A surface that mixes exposed leucines with glutamates poses a double problem: a binder must cover the hydrocarbon while leaving the charges with water or a polar partner. The site considered here, on a phosphohistidine phosphatase from Cytophagaceae, is a largely helical surface of this kind, and a 65-residue minibinder meets it with two helices. All structures are computed, and the effects on binding are estimates that no experiment has tested.

Target sequence: MELILIRHAHAGPHTVEDKGRHLSERGIEEALLLGEWMHLKQFPAGFWLISDAIRTRETAELLGKPFSEYELSEFWYISSGPDYLTEIAKRTEPIIYLVAHNPSISYLASYLTGEMIQMETAGCVSLHFPSLSSWSEITKGSANITHQL

Starting binder: MDEEIRELKLLLKGAEKEIKYFAEMIKKGDGSERNQAFYRYMYELLKMVKKRVKKRLKKAEEAAQ

This is the structural model for those sequences.
Amino acid sequence: MELILIRHAHAGPHTVEDKGRHLSERGIEEALLLGEWMHLKQFPAGFWLISDAIRTRETAELLGKPFSEYELSEFWYISSGPDYLTEIAKRTEPIIYLVAHNPSISYLASYLTGEMIQMETAGCVSLHFPSLSSWSEITKGSANITHQL
Amino acid sequence: MDEEIRELKLLLKGAEKEIKYFAEMIKKGDGSERNQAFYRYMYELLKMVKKRVKKRLKKAEEAAQ
Repeated sequence: MELILIRHAHAGPHTVEDKGRHLSERGIEEALLLGEWMHLKQFPAGFWLISDAIRTRETAELLGKPFSEYELSEFWYISSGPDYLTEIAKRTEPIIYLVAHNPSISYLASYLTGEMIQMETAGCVSLHFPSLSSWSEITKGSANITHQL
Repeated sequence: MDEEIRELKLLLKGAEKEIKYFAEMIKKGDGSERNQAFYRYMYELLKMVKKRVKKRLKKAEEAAQ
């Protein structure tokens, strides 16, 4: 079981409502570099869970999200780190990507690894769960970091 | 300086891949009008990014000679 946590890339200033903020030019470059890094590291195919904010959608597209194996949801935009954890525990896909927001995504990364993790824009933490056969079994410190950017 | 050139080459490669992808999505006409507007927006933005990355790479390569 693998979980790949991605914080959206750098977004532009608040000239519209928060949910509609686009990636900045810096954010586009960050996402393109992350996508190439993920390719070079041979990141596996998986199911993508994506916040429906514009910046998370744009980040996912630039990273090469699959055409059909993904889900956009407001849940990842509005929910807390503990809520992220509860929702992941319900999944059945062997490989999951999550493209979402701080502070919730940093909370999730820190909880699962038992380390203090503060994810930067276009940050990526890939997690492996060697002792687990179901997402319902995830607990504090149950993951090993495979790749981190 | 070698690290900068490597990074700029990766950026250019990534930008070219994504430009091709969005051009294909636009050409197919698949999806809603809202999706098509999104694809065109990303395509134009990436074309601008590619242009700027190419200039930065050229300057970095000249400085290394």

Each mutant is made from, and compared with, the parent, meaning the best design so far. Edited residues always belong to the binder.

## Mutant 1: Phe38Ile

Phe38, on the binder's second helix, rests against the target's Glu58 and Glu61. With isoleucine there, the design is predicted to bind much worse, and no reliable placement emerges. A short, branched side chain probably covers the glutamates' methylene groups less well than a flat ring.

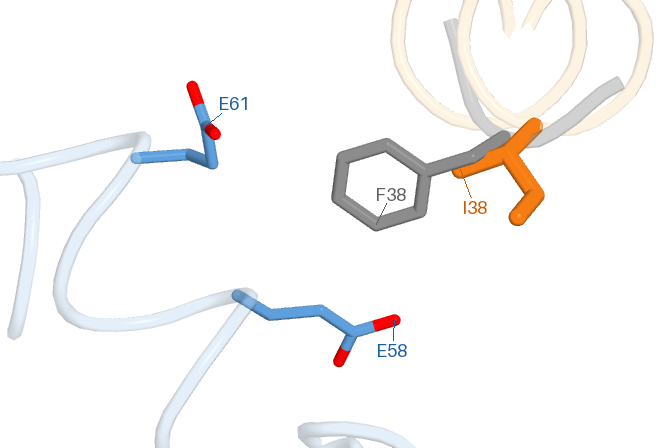
Phe38Ile, overlaid on the parent's pose, with the old side chain gray, the new one orange, and target residues Glu58 and Glu61 blue. Throughout, dashed lines are the polar contacts of just the one model drawn; the description keeps to bonds found in a majority of the models.

## Mutant 2: Phe38Trp

This edit enlarges the ring that lies on target Glu58 and Glu61. Predicted binding is essentially unchanged, and the parent stays. Tryptophan keeps both partners, reaches target Arg57 and hydrogen-bonds to Glu61. Binder Tyr41 gains hydrogen bonds to target His22 and Glu58, while binder Glu18 and Met42 lose some packing, so gains and losses may cancel.

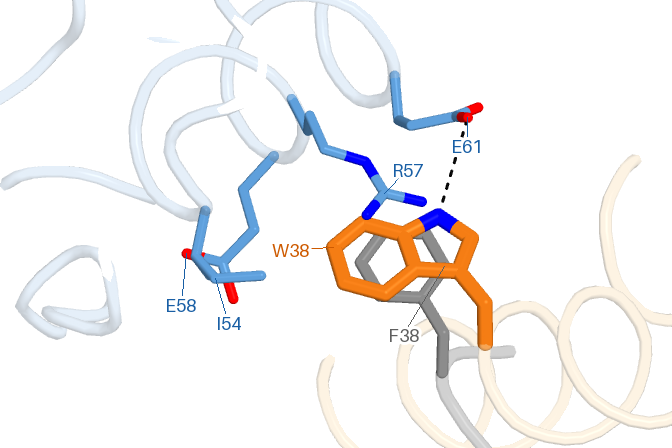
Phe38Trp beside target Ile54, Arg57, Glu58 and Glu61.

## Mutant 3: Leu10Tyr + Met42Phe + Leu45Val + Arg52Lys

In the parent, Leu10 touches target Glu36 and Leu40, Met42 touches target Glu58 and Leu62, Leu45 covers target Ile28, and Arg52 pairs with target Glu25. The calculation strongly disfavors the combination and leaves its docking uncertain. The new rings may crowd the interface while valine falls short, but no single edit can be blamed.

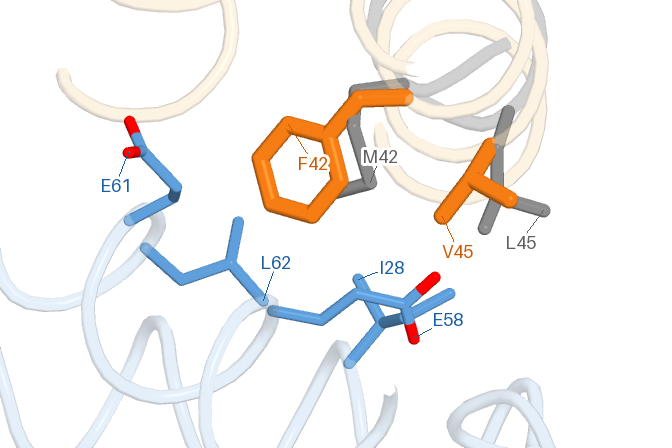
Met42Phe and Leu45Val with target Ile28, Glu58, Glu61 and Leu62.

## Mutant 4: Phe22Tyr

A hydroxyl is added to Phe22, a first-helix residue that only grazes target Glu61. The edit is predicted to diminish binding sharply. There is no dependable complex to inspect, though a polar tip may be hard to accommodate here.

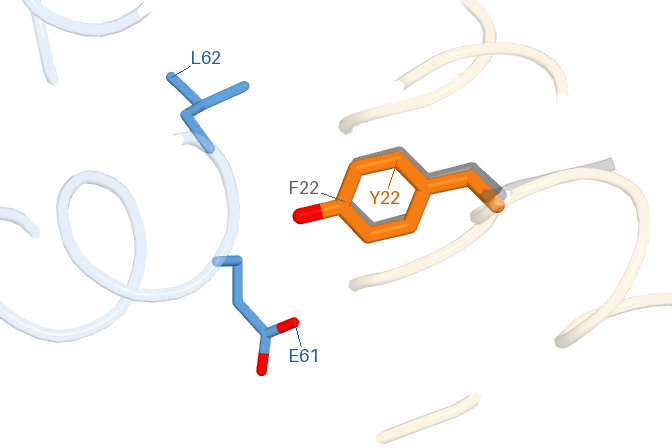
Phe22Tyr near target Glu61 and Leu62.

## Mutant 5: Leu11Arg

Leu11, on the first helix, nestles among the target's Glu29, Leu32 and Leu33. The arginine mutant is predicted to bind more weakly, and its position on the target is unresolved. Although arginine could in principle pair with the glutamate, its charge probably sits poorly against the leucines.

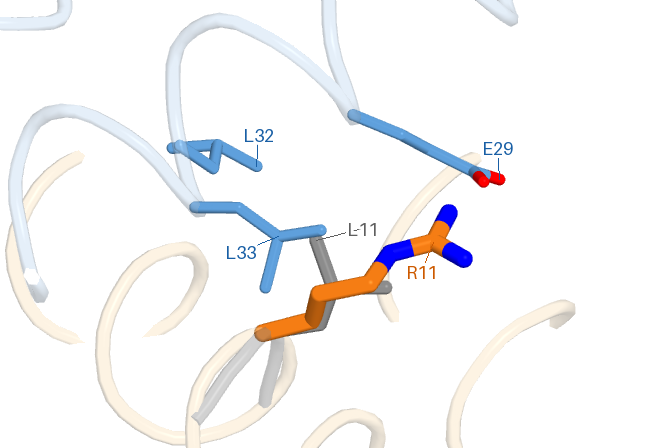
Leu11Arg, overlaid on the parent's pose, with target Glu29, Leu32 and Leu33.

## Mutant 6: Leu10Tyr

Tyrosine now replaces Leu10, the neighbor of target Glu36 and Leu40, with no accompanying edits. The change is disfavored by the calculation, which finds no convincing pose. The ring may be too bulky for this spot. The setback is smaller than in mutant 3, suggesting that the other edits there add to the cost.

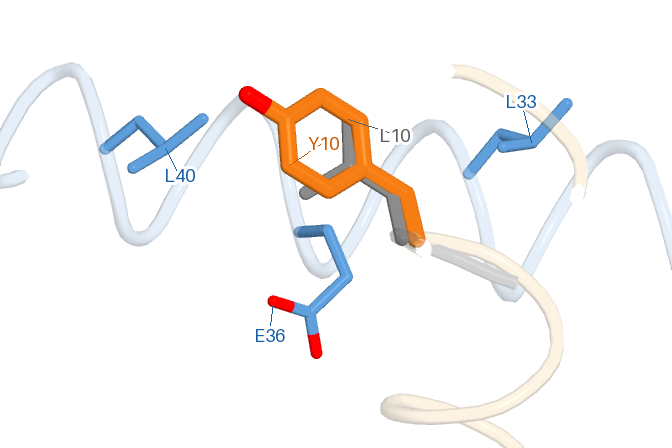
Leu10Tyr beside target Leu33, Glu36 and Leu40.

## Mutant 7: Glu7Lys + Leu10Arg + Lys17Asn + Met42Arg

Glu7 leans on target Leu33, and Lys17 forms a salt bridge with target Glu36. Leu10 and Met42 each span a glutamate and a leucine of the target. Much weaker binding is predicted, without a settled arrangement of the chains. Extra positive charge might seem to suit an acidic site, but together these edits probably sacrifice nonpolar packing as well as the salt bridge.

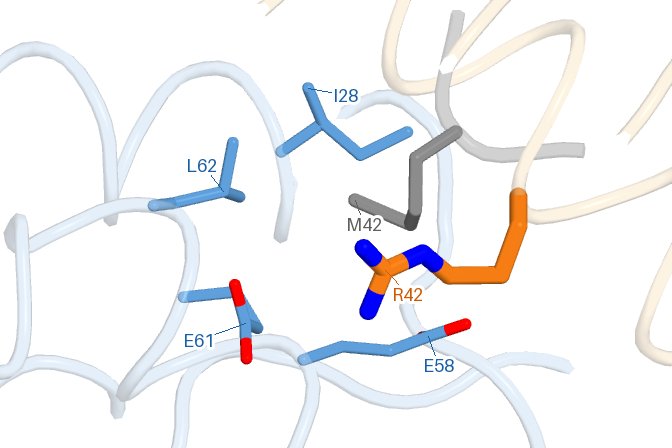
Met42Arg among target Ile28, Glu58, Glu61 and Leu62.

## Mutant 8: Phe38Gln

A flexible amide replaces the ring over target Glu58 and Glu61. This mutant is predicted to bind far worse and cannot be placed with confidence. Glutamine's capacity for hydrogen bonding seems a poor substitute for a broad aromatic face.

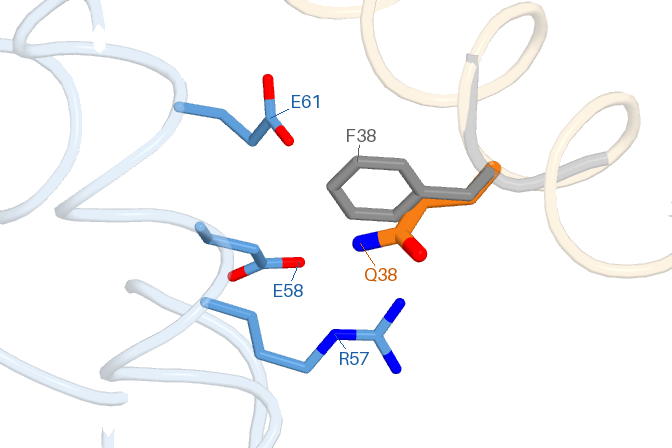
Phe38Gln, overlaid on the parent's pose, with target Arg57, Glu58 and Glu61.

## Mutant 9: Phe38Leu

Leucine keeps the side chain facing target Glu58 and Glu61 nonpolar. The calculation heavily disfavors it and yields no trustworthy contacts. Hydrophobicity alone appears insufficient: among the replacements at position 38, only tryptophan matches phenylalanine, which points to a need for a large, flat ring.

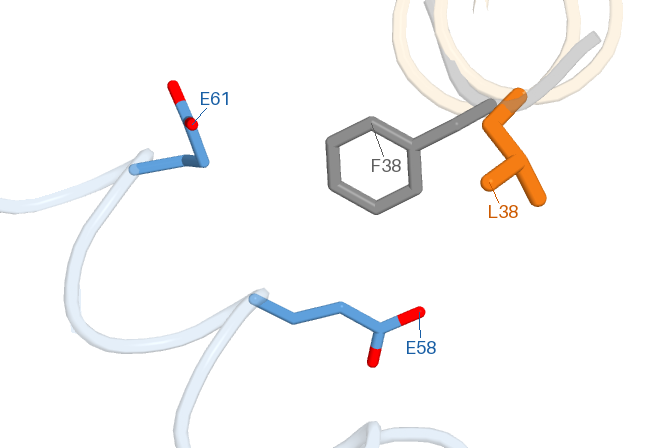
Phe38Leu, overlaid on the parent's pose, with target Glu58 and Glu61.

## Mutant 10: Glu18Tyr

Glu18, on the first helix, lies against the target's Leu32 and Leu62. Tyrosine is predicted to boost binding greatly, and this mutant becomes the parent. Tyr18 keeps both leucine contacts and adds hydrogen bonds to the target backbone at Leu62 and Gly64. The likely advantage is that a ring suits the leucines better than a carboxylate does, while the hydroxyl satisfies nearby main-chain groups.

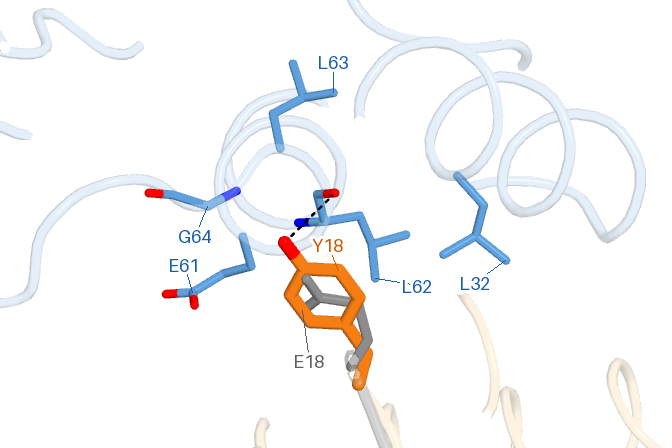
Glu18Tyr with target Leu32, Glu61, Leu62, Leu63 and Gly64.

## Mutant 11: Phe22Tyr

The hydroxyl is added again, now in the Tyr18 parent, where Phe22 brushes target Glu61 and Leu62. Once more the mutant is predicted to bind much more weakly. Tyr22 does hydrogen-bond to Glu61, but binder Phe38 loses the contact it makes in this parent with target Arg57. The new bond may not repay the cost of stripping water from its partners and disturbing nearby packing.

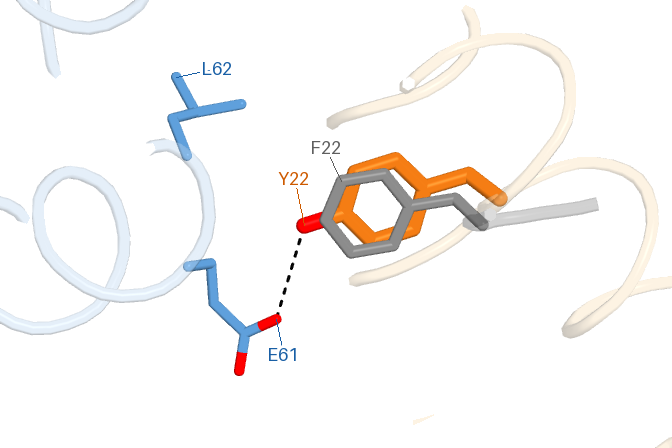
Phe22Tyr beside target Glu61 and Leu62.

## Mutant 12: Tyr41Leu

Tyr41, on the second helix, rests on target His22. Exchanging it for leucine is strongly disfavored by the calculation. Leucine still touches the histidine, but the parent's hydrogen bond from binder Asn35 to target Arg57 disappears. The ring may help seat this end of the helix, though the contacts only partly explain so large a loss.

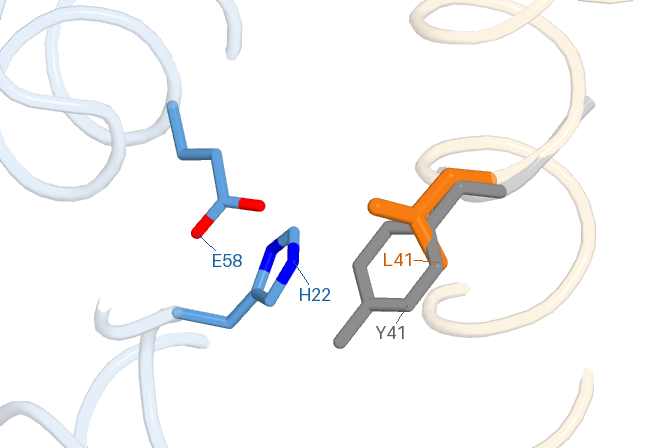
Tyr41Leu near target His22 and Glu58.

## Mutant 13: Tyr18Asn + Asn35Gln + Tyr41Arg + Arg52Tyr

Tyr18 engages the target's leucines and backbone, while Asn35, Tyr41 and Arg52 meet target Arg57, His22 and Glu25, respectively. Changing all four is predicted to diminish binding severely, and no clear binding mode remains. Losing the ring at 18 and the charge at 52 are plausible causes, but the effects cannot be separated.

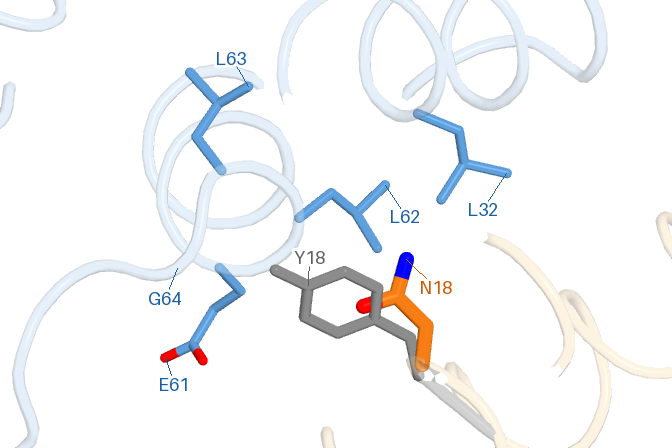
Tyr18Asn, overlaid on the parent's pose, with target Leu32, Leu62 and Gly64.

## Mutant 14: Ala15Asp + Leu46Glu + Arg52Gln + Arg56Met

Ala15 lightly touches target Leu32, and Leu46 covers target Leu32 and Leu62. Arg52 and Arg56 form salt bridges with target Glu25 and Glu29. The mutant is predicted to bind far worse, with an ill-defined interface. The set probably inverts the chemistry required, bringing acids toward leucines while withdrawing positive charge from glutamates.

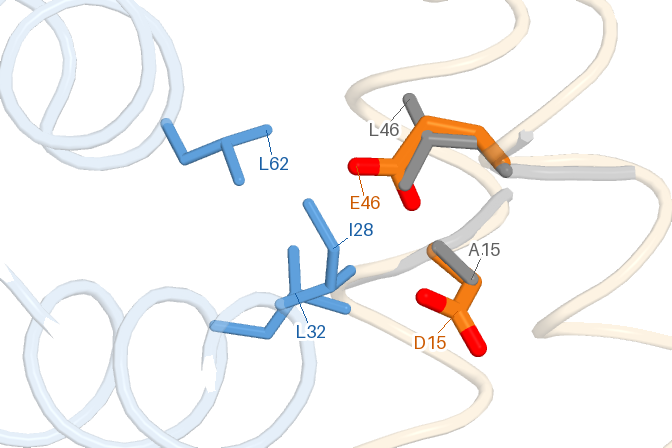
Leu46Glu and Ala15Asp, overlaid on the parent's pose, with target Ile28, Leu32 and Leu62.

## Mutant 15: Glu7Gln + Gly31Ala + Leu45Met + Arg52Lys

In the parent, Glu7 skims target Leu33, the loop residue Gly31 has no lasting target contact, Leu45 covers target Ile28, and Arg52 pairs with target Glu25. This mutant is predicted to bind more tightly, and all four edits are carried forward.

Gln7 and Ala31 remain peripheral, Met45 stays on target Ile28, and Lys52 preserves the salt bridge, while binder Leu46 loses touch with target Leu32. These contacts do not explain the gain. A more adaptable side chain at 45, a stiffer loop or less negative charge could each contribute.

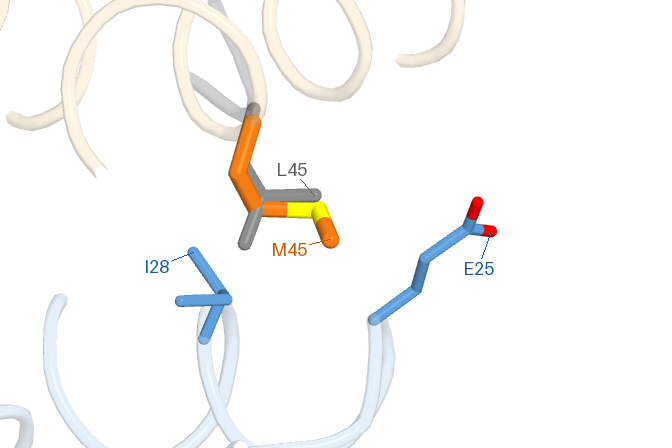
Leu45Met beside target Glu25 and Ile28.

## Mutant 16: Phe22Tyr + Lys28Arg + Val49Ala + Lys52Ala

Phe22 now lies against target Glu61, Lys28 just reaches target Phe67, Val49 touches target Ile28, and Lys52 pairs with target Glu25. The calculation disfavors these edits by a wide margin and gives no secure pose. Phe22Tyr is costly alone in earlier parents, and the alanines probably compound this by removing packing and a salt bridge.

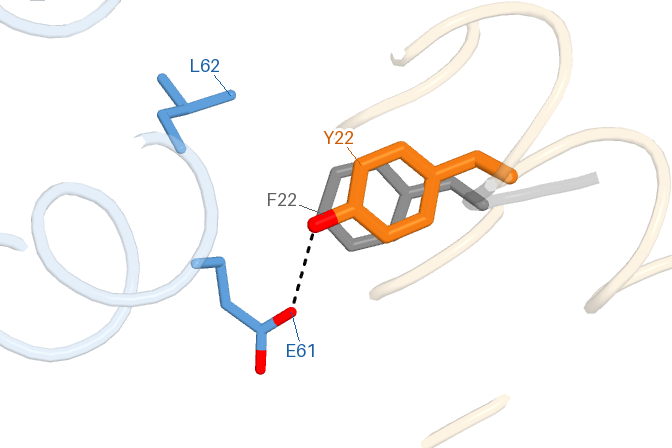
Phe22Tyr with target Glu61 and Leu62.

## The design and its site

The best design overall is mutant 15, which carries Glu7Gln + Glu18Tyr + Gly31Ala + Leu45Met + Arg52Lys. It is predicted to bind far better than the starting binder, with a confidently modeled interface.

Final binder: MDEEIRQLKLLLKGAEKYIKYFAEMIKKGDASERNQAFYRYMYEMLKMVKKKVKKRLKKAEEAAQ

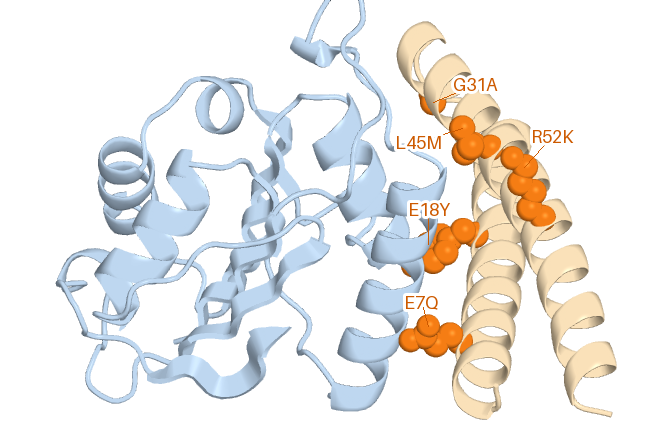
The final complex, with the target pale blue, the binder pale orange, and side chains that differ from the start as orange spheres.

The predictions favor a binder that covers the target's Ile28, Leu32, Leu33 and Leu62 with nonpolar side chains, supplied here by Leu11, Met42, Met45, Leu46 and Val49. The clearest single gain is tyrosine at binder position 18, which combines leucine packing with backbone hydrogen bonds. Rings are also preferred nearby: phenylalanine or tryptophan at 38, tyrosine at 41 and phenylalanine at 22.

Polar partners complete the modeled interface. Binder Lys13, Lys52 and Arg56 pair with target Glu36, Glu25 and Glu29, respectively, and binder Asn35 hydrogen-bonds to target Arg57, although none of these positions is tested alone. The calculations argue against arginine at 11, tyrosine at 10 or 22, and giving up the ring at 38 or 41. Less directly, they also warn against charged side chains at 42 and 46, which face the target's leucines.